An arginine stands beside a stretch of leucine and isoleucine side chains on the helical surface of the target, the phosphate-specific transport system accessory protein PhoU from an Actinomycetota bacterium. The binder is a 70-residue minibinder. All structures here are computed, and every effect on binding is inferred from them, not measured.

Target: MRSVFQDELDSVSQSLVDLTSMVSHSMSQATKAILNCDLNLAQEVIASDERIDEYQHDIDARIIDIIARQQPVASDLRALVTALRMGSDLERMGDLAHHVAKIARLRHPNAAVPAELVQTITEMGLAAVKITDKTGVVIATRDTDMALEVERDDDEIDNLHRQLIGILIEPNWKYGIETAIDLTLLGRYYERYADHAVSISRRVYFLVTGKYAS

Starting binder: DENAELEAKEPDPDLRKLYRIRGQFRKLFREKNALIANGGSEAALQAVYDKYMAVYAKLKALRAEMKARQ

Co-folded model of the target and the binder:
């Protein structure tokens, strides 16, 4: 027989998985919007910001209510504090996806991404979605091997970010200062996004093992 | 301005610097357009161009710092 606390914790975990899916979708759509110069899609992603923020705030409120009613201690309290921190990471990831879409809106009808960088940004967007989806599985299953995979998957985004910066600093850069600024922002948004996904996986790893990975 | 607001609330130091740089670029872009509209001298336009290159140098330095940390 499961306890009321365990049922409520499982409900919180499911809500975090749902929030992960919402954030993953936002980044996928933001990446498509910037690559395709798609103003309508960019506006849809920007408009979804309130829904993600409300969903994250609802998760926080439910966790605080559980703490007040159940008075959890030790590992049960640590699980709820971990859930609060993961919710905060996911909200920041959604915010970063919305910033990507805002670049697309700002530059429309002009392309923010020059043709020679389309493949790099496409790969960054796919890697960001992949790492987010895997993070959702880590939250749902507490699989520590998969949590370590998320850290390795971050290497792909780091490598793509280094490729992007390498092109941006070449002396023959021909796309102007505005494009250079916007692409530097874009690269940092993907990097920070992946960092938060890694942070979530590290939190799950610690919750399960009592040890930090690495 | 939007870049100043983003900078003020941004916890990431690299993003803060990028918002400041974008704000500087946009201010210079407006200054250039005003000079052209008001018949600004060649010397005044050159001074704005020199400031653009200083902003770009700041961006290049930031990107080099970011790459070195990878």
């Amino acid at each position: 027989m499961r306890s009321v606390f365990q049922d409520e914790l499982d409900s919180v975990s499911q809500s975090l998985v749902d929030l992960t899916s919402m954030v993953s979708h936002s980044m996928s759509q933001a990446t498509k919007a910037i690559l395709n110069c798609d103003l309508n899609l960019a506006q849809e992603v920007i408009a979804s910001d309130e829904r993600i923020d409300e969903y994250q705030h609802d998760i926080d409120a439910r966790i605080i209510d559980i703490i007040a009613r159940q008075q959890p201690v030790a590992s049960d309290l640590r699980a709820l504090v971990t859930a609060l921190r993961m919710g905060s990471d996911l909200e920041r990831m959604g915010d970063l996806a919305h910033h990507v879409a805002k670049i697309a809106r700002l530059r429309h009808p002009n392309a923010a991404v020059p043709a020679e960088l389309v493949q790099t940004i496409t790969e960054m967007g796919l890697a960001a979605v992949k790492i987010t989806d895997k993070t959702g599985v880590v939250i749902a299953t507490r699989d520590t091997d998969m949590a370590l995979e998320v850290e390795r998957d971050d290497d792909e985004i780091d490598n793509l970010h280094r490729q992007l910066i390498g092109i941006l600093i070449e002396p023959n850069w021909k796309y102007g200062i505005e494009t250079a600024i916007d692409l530097t922002l874009l690269g940092r948004y993907y990097e920070r996004y992946a960092d938060h996904a890694v942070s979530i996986s590290r939190r799950v790893y610690f919750l399960v093992t009592g040890k930090y990975a690495s | 301005d939007e870049n100043a607001e983003l900078e003020a609330k941004e916890p990431d130091p690299d993003l803060r610097k990028l918002y400041r740089i974008r704000g500087q670029f946009r201010k210079l872009f407006r200054e250039k357009n005003a000079l052209i509209a008001n018949g600004g001298s060649e010397a005044a336009l050159q001074a704005v161009y020199d400031k653009y290159m200083a902003v770009y140098a700041k961006l290049k330095a930031l990107r080099a710092e970011m790459k070195a940390r990878q």

That arginine is the target's R188. Residues numbered up to 70 below are the binder's, and all higher numbers are the target's. Each trial mutates the parent sequence, meaning the best design so far, and is compared with it.

What happens when K32Q in helix 2 is combined with Y56F, R63E and A64M in helix 3? Predicted binding is much stronger. F56 keeps the tyrosine's contact with I177 and adds W173, while M64 reaches I169, which alanine did not. E63 hydrogen-bonds to T184, and K60 takes over the old arginine's bond to the L168 backbone. K60 also meets I169, Y52 meets I177, and Q32 stays off the interface. Fuller coverage of this nonpolar surface may help, but no mutation can be credited from this trial alone. All four enter the parent sequence.

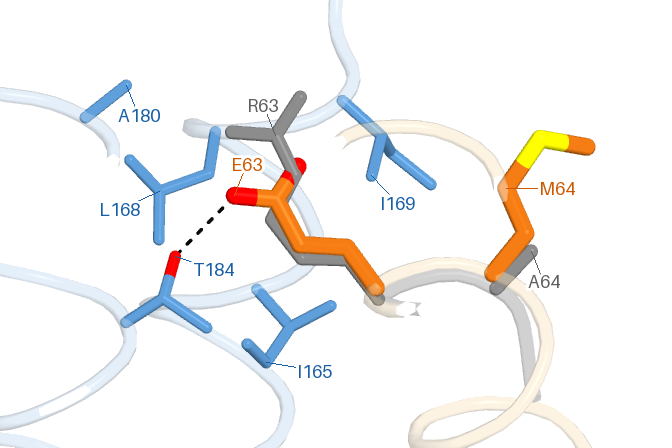
R63E and A64M near the target's L168, I169 and T184, with old side chains gray, new ones orange and target residues blue. These views use one predicted model apiece and draw its polar contacts as dashes; the text goes by what most predictions agree on, which may be fewer bonds.

How does L59F, in helix 3, fare? It is predicted to diminish binding sharply. Leucine rests against A180, I181 and T184, whereas phenylalanine trades T184 for I177. Elsewhere, D14 loses its salt bridge to R188 and R22 leaves L185, despite new contacts from E2 and L6 around R105 and L106. The ring probably fits poorly and shifts the binder, so L59 stays.

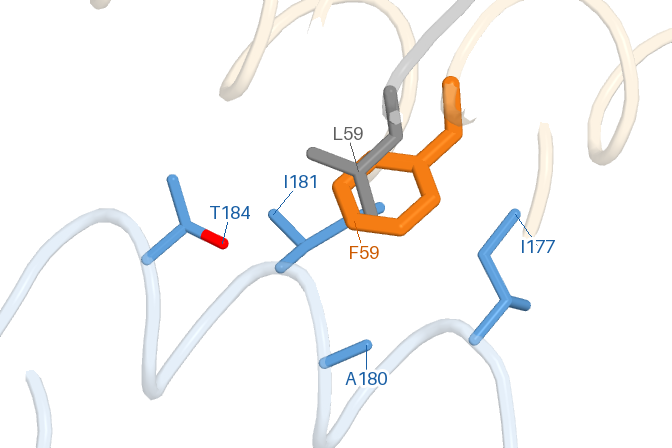
L59F with the target's I177, A180, I181 and T184.

What does D12H do in the loop before helix 2? The design is far less likely to bind, by the model. Aspartate forms a salt bridge with R188 and lies against R192, but with histidine the binder cannot be placed reliably. A mostly neutral ring is presumably a poor substitute for a negative charge beside these arginines. D12 is retained.

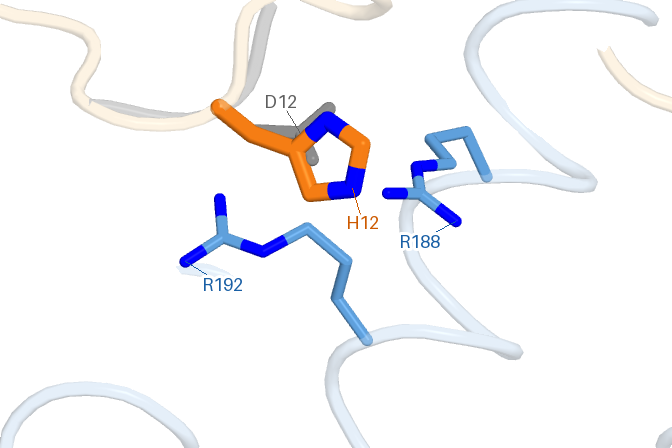
D12H, laid onto the earlier design's pose, with the target's R188 and R192.

What follows from making L6E, Y52F, M66R and Q70S together? The result is a large predicted loss. E6 bonds to H99 and pairs with K102, and F52 still touches I177. R66 gains a salt bridge with E191 but puts positive charge next to R188, where methionine was neutral. S70 gives up glutamine's contacts with H161 and R162, and the hydrogen bonds from K60 and E63 also disappear. Repulsion and lost bonds may outweigh the new charge pairs, and the set is dropped.

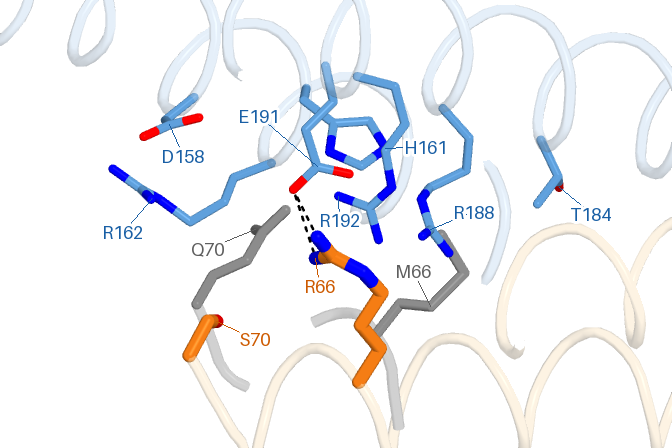
M66R and Q70S near the target's H161, R162, R188 and E191.

What is the effect of K67L, late in helix 3? It is predicted to boost binding. Lysine lies along I165 and I169, while leucine contacts I165 and R162, and D12 gains a salt bridge with R192. An uncharged, nonpolar side chain plausibly suits a spot between an isoleucine and a positive arginine. L67 joins the parent sequence.

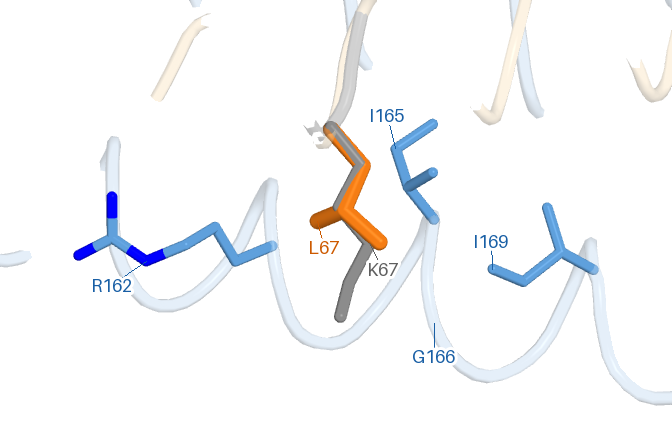
K67L with the target's R162, I165, G166 and I169.

And Y49H, earlier in the same helix? It is predicted to be tolerated, with essentially no change in binding. Neither ring makes lasting contact with the target, which may explain the indifference. The parent sequence keeps Y49.

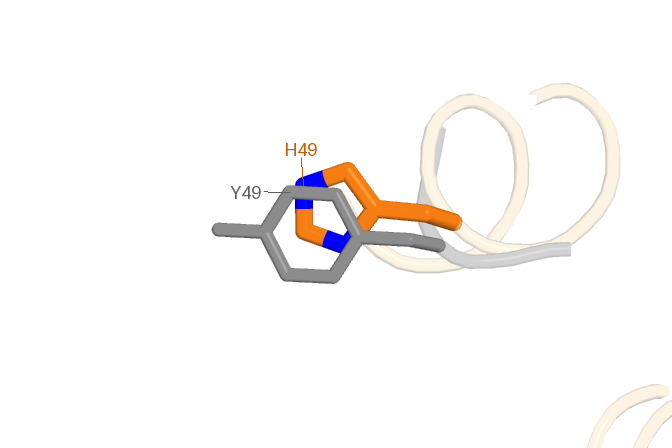
Y49H, with no target residue close enough to be drawn.

How do L6M, L15F, R22N and Q70M perform as a group? Predicted binding is weaker. M6 settles against H99, and F15 adds L185 and R192 to leucine's contacts with R188 and Y189. However, N22 loses arginine's salt bridge to D182 and its contact with L185. M70 reaches I165 but lacks the hydrogen bond to H161, and R26 moves from L106 to pair with E178. The extra nonpolar contact may not repay the lost polar bonds, though the causes cannot be separated. None is kept.

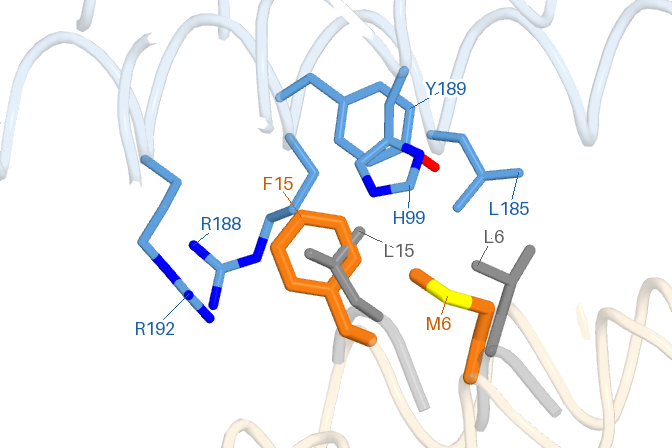
L15F and L6M with the target's H99, L185, R188, Y189 and R192.

What does L59Y bring to helix 3? It is predicted to be severely damaging. The model finds no dependable arrangement for the complex once tyrosine replaces the leucine facing A180, I181 and T184. Together with L59F, this suggests that the spot is too tight for an aromatic ring. Leucine remains.

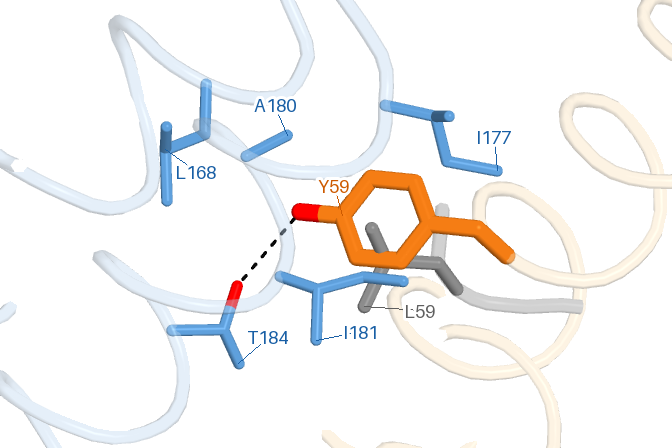
L59Y with the target's L168, I177, A180, I181 and T184.

What comes of D14N, L18Q, Y19N and Q70V? This variant is much less likely to bind, by the model, and its position on the target is uncertain. In the parent sequence, D14 pairs with R188, L18 covers T184 and L185, and Y19 and Q70 hydrogen-bond to Y189 and H161. The mutations remove a charge, make a nonpolar contact polar and replace both hydrogen-bonding side chains. Any of these could matter, and all are discarded.

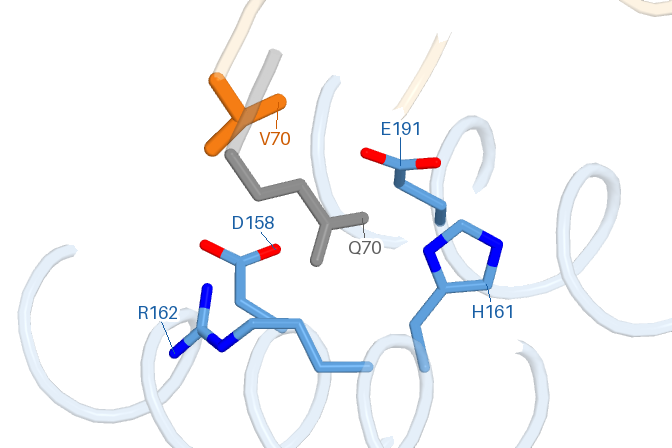
Q70V, laid onto the earlier design's pose, with the target's D158, H161, R162 and E191.

How does helix 2 respond to L18Y? Predicted binding falls steeply. Tyrosine preserves leucine's contacts with T184 and L185 and extends to R188, so the contacts alone do not explain the loss. The larger ring may crowd this part of the interface. L18 stays.

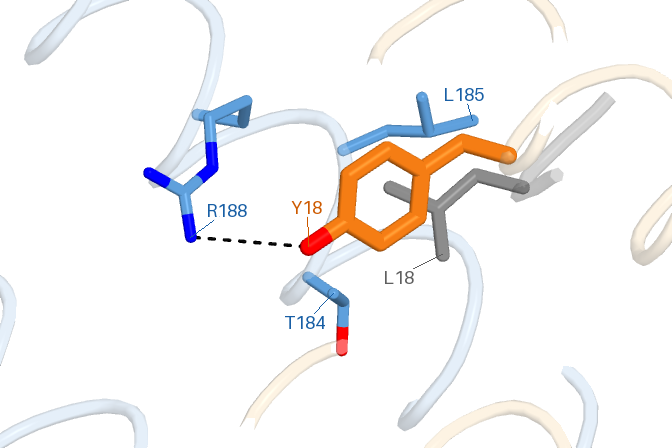
L18Y with the target's T184, L185 and R188.

What about F25R, further along that helix? A large loss is predicted. Phenylalanine lies over I177, E178 and I181, and the arginine variant has no reliable modelled placement. Although E178 offers an opposite charge, the isoleucines probably need nonpolar cover more. The parent sequence keeps F25.

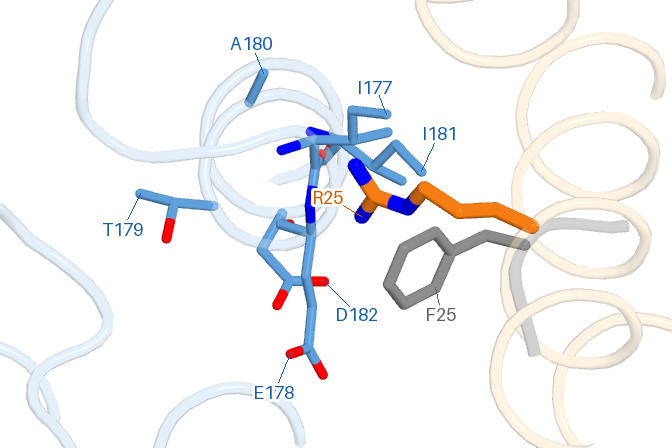
F25R, laid onto the earlier design's pose, near the target's I177, E178 and I181.

Where does E63F, in helix 3, lead? It is predicted to diminish binding greatly. The ring adds I165 and L168 to glutamate's contacts but cannot hydrogen-bond to T184. K60 leaves I169 and D12 loses its salt bridge with R192, although Q70 gains a bond to R162. A specific polar fit seems to count for more here than broad nonpolar contact, and E63 is kept.

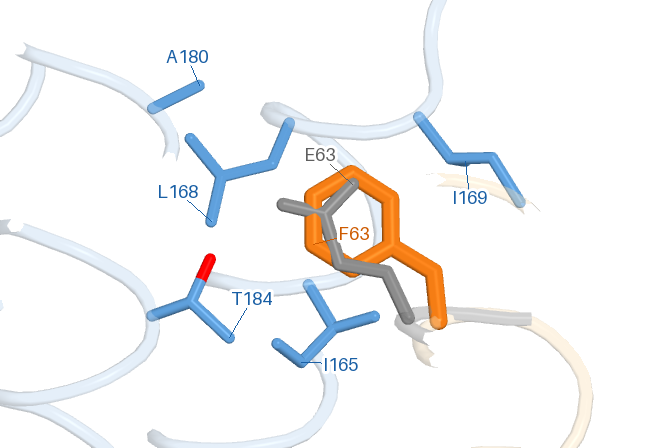
E63F with the target's I165, L168, I169, A180 and T184.

What is the combined effect of D14N, L15M, F25K and E63T? Predicted binding is far weaker. M15 adds L185 and K25 pairs with E178, but neutral N14 lets go of R188, and the shorter T63 no longer reaches T184. The R22 salt bridge to D182 vanishes too, as do the contacts of K60 with I169 and M66 with R188. The changes at 25 and 63 echo earlier single mutations, though blame cannot be assigned. The parent sequence is unchanged.

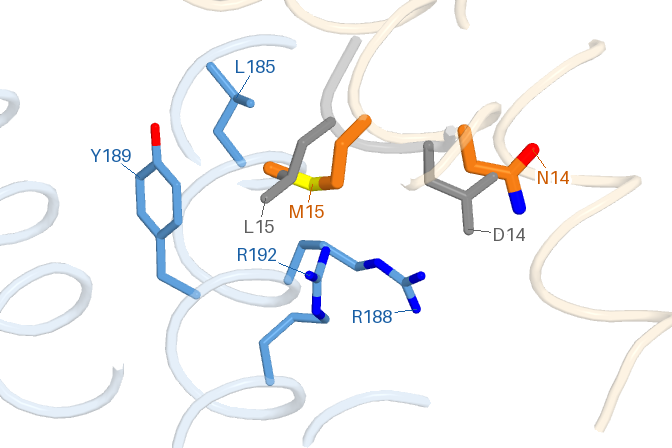
L15M and D14N with the target's L185, R188, Y189 and R192.

How does F29L, in helix 2, turn out? It is predicted to be advantageous. Neither side chain touches the target consistently, so the contacts offer no explanation. An effect on the binder's own packing is possible. L29 is carried forward.

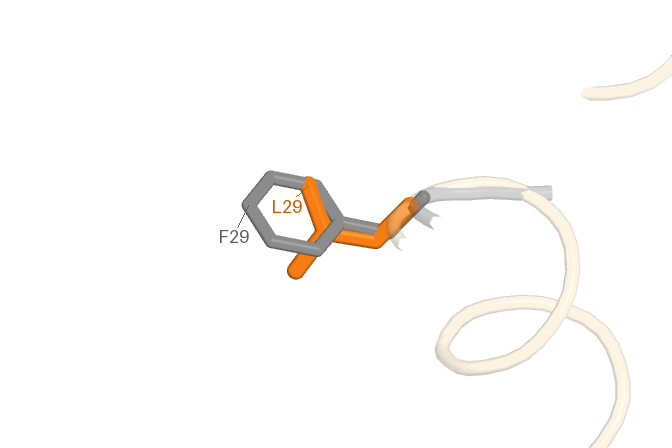
F29L, with no target residue near enough to be shown.

What results from R22I, F56T, L67Y and Q70N? Together they are predicted to be highly damaging. I22 shifts from arginine's I181 contact to T184 while keeping L185, and T56 abandons W173 and I177 for I169. Y67 keeps R162 but loses I165, and N70 falls away from the target. I21, F25 and E63 also shed contacts, suggesting that the binder sits differently as a whole. The set is rejected.

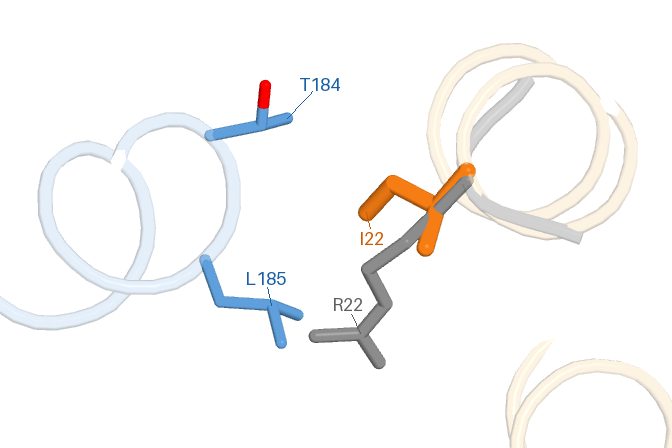
R22I with the target's T184 and L185, the old binder laid onto the new pose.

What happens with E63R, which restores the starting residue? Predicted binding is much weaker. Arginine regains its hydrogen bond to the L168 backbone but lacks glutamate's bond to T184, and K60 loses I169. Phenylalanine and threonine at 63 came with those same two losses, so glutamate may both engage T184 and help position K60. This single reversal suggests that R63E contributed to the first trial's gain. E63 stays.

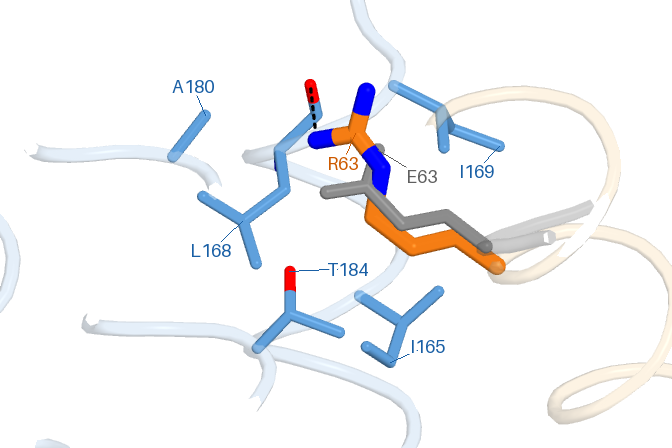
E63R with the target's I165, L168, I169, A180 and T184.

The best design overall carries F29L, K32Q, Y56F, R63E, A64M and K67L. It has a confidently modelled interface and far stronger predicted binding than the starting binder.

Final binder: DENAELEAKEPDPDLRKLYRIRGQFRKLLREQNALIANGGSEAALQAVYDKYMAVFAKLKALEMEMLARQ

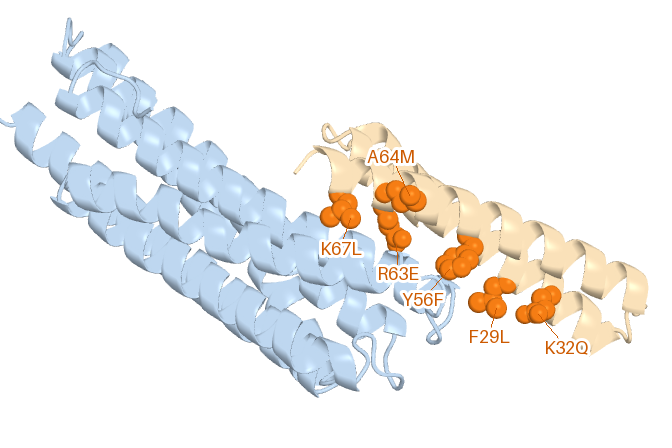
The whole final complex, with the target pale blue, the binder pale orange and side chains that differ from the start as orange spheres.

Against this target, the predictions favor a nonpolar core with well-placed polar partners around it. Single mutations support aspartate at binder position 12 beside R188, leucine at 18 and 59 against the surface from A180 to L185, and phenylalanine at 25 over I177 and I181. They also favor glutamate at 63 for T184, leucine at 67 beside R162 and I165, and leucine at 29 away from the interface. Grouped mutations give less certain support to D14 for R188, Y19 for Y189, F56 for W173, M64 for I169 and Q70 for H161. The changes to avoid are aromatic rings at 18, 59 or 63, positive charge at 25 or 63, loss of the acid at 12 and, more tentatively, an arginine at 66 next to R188.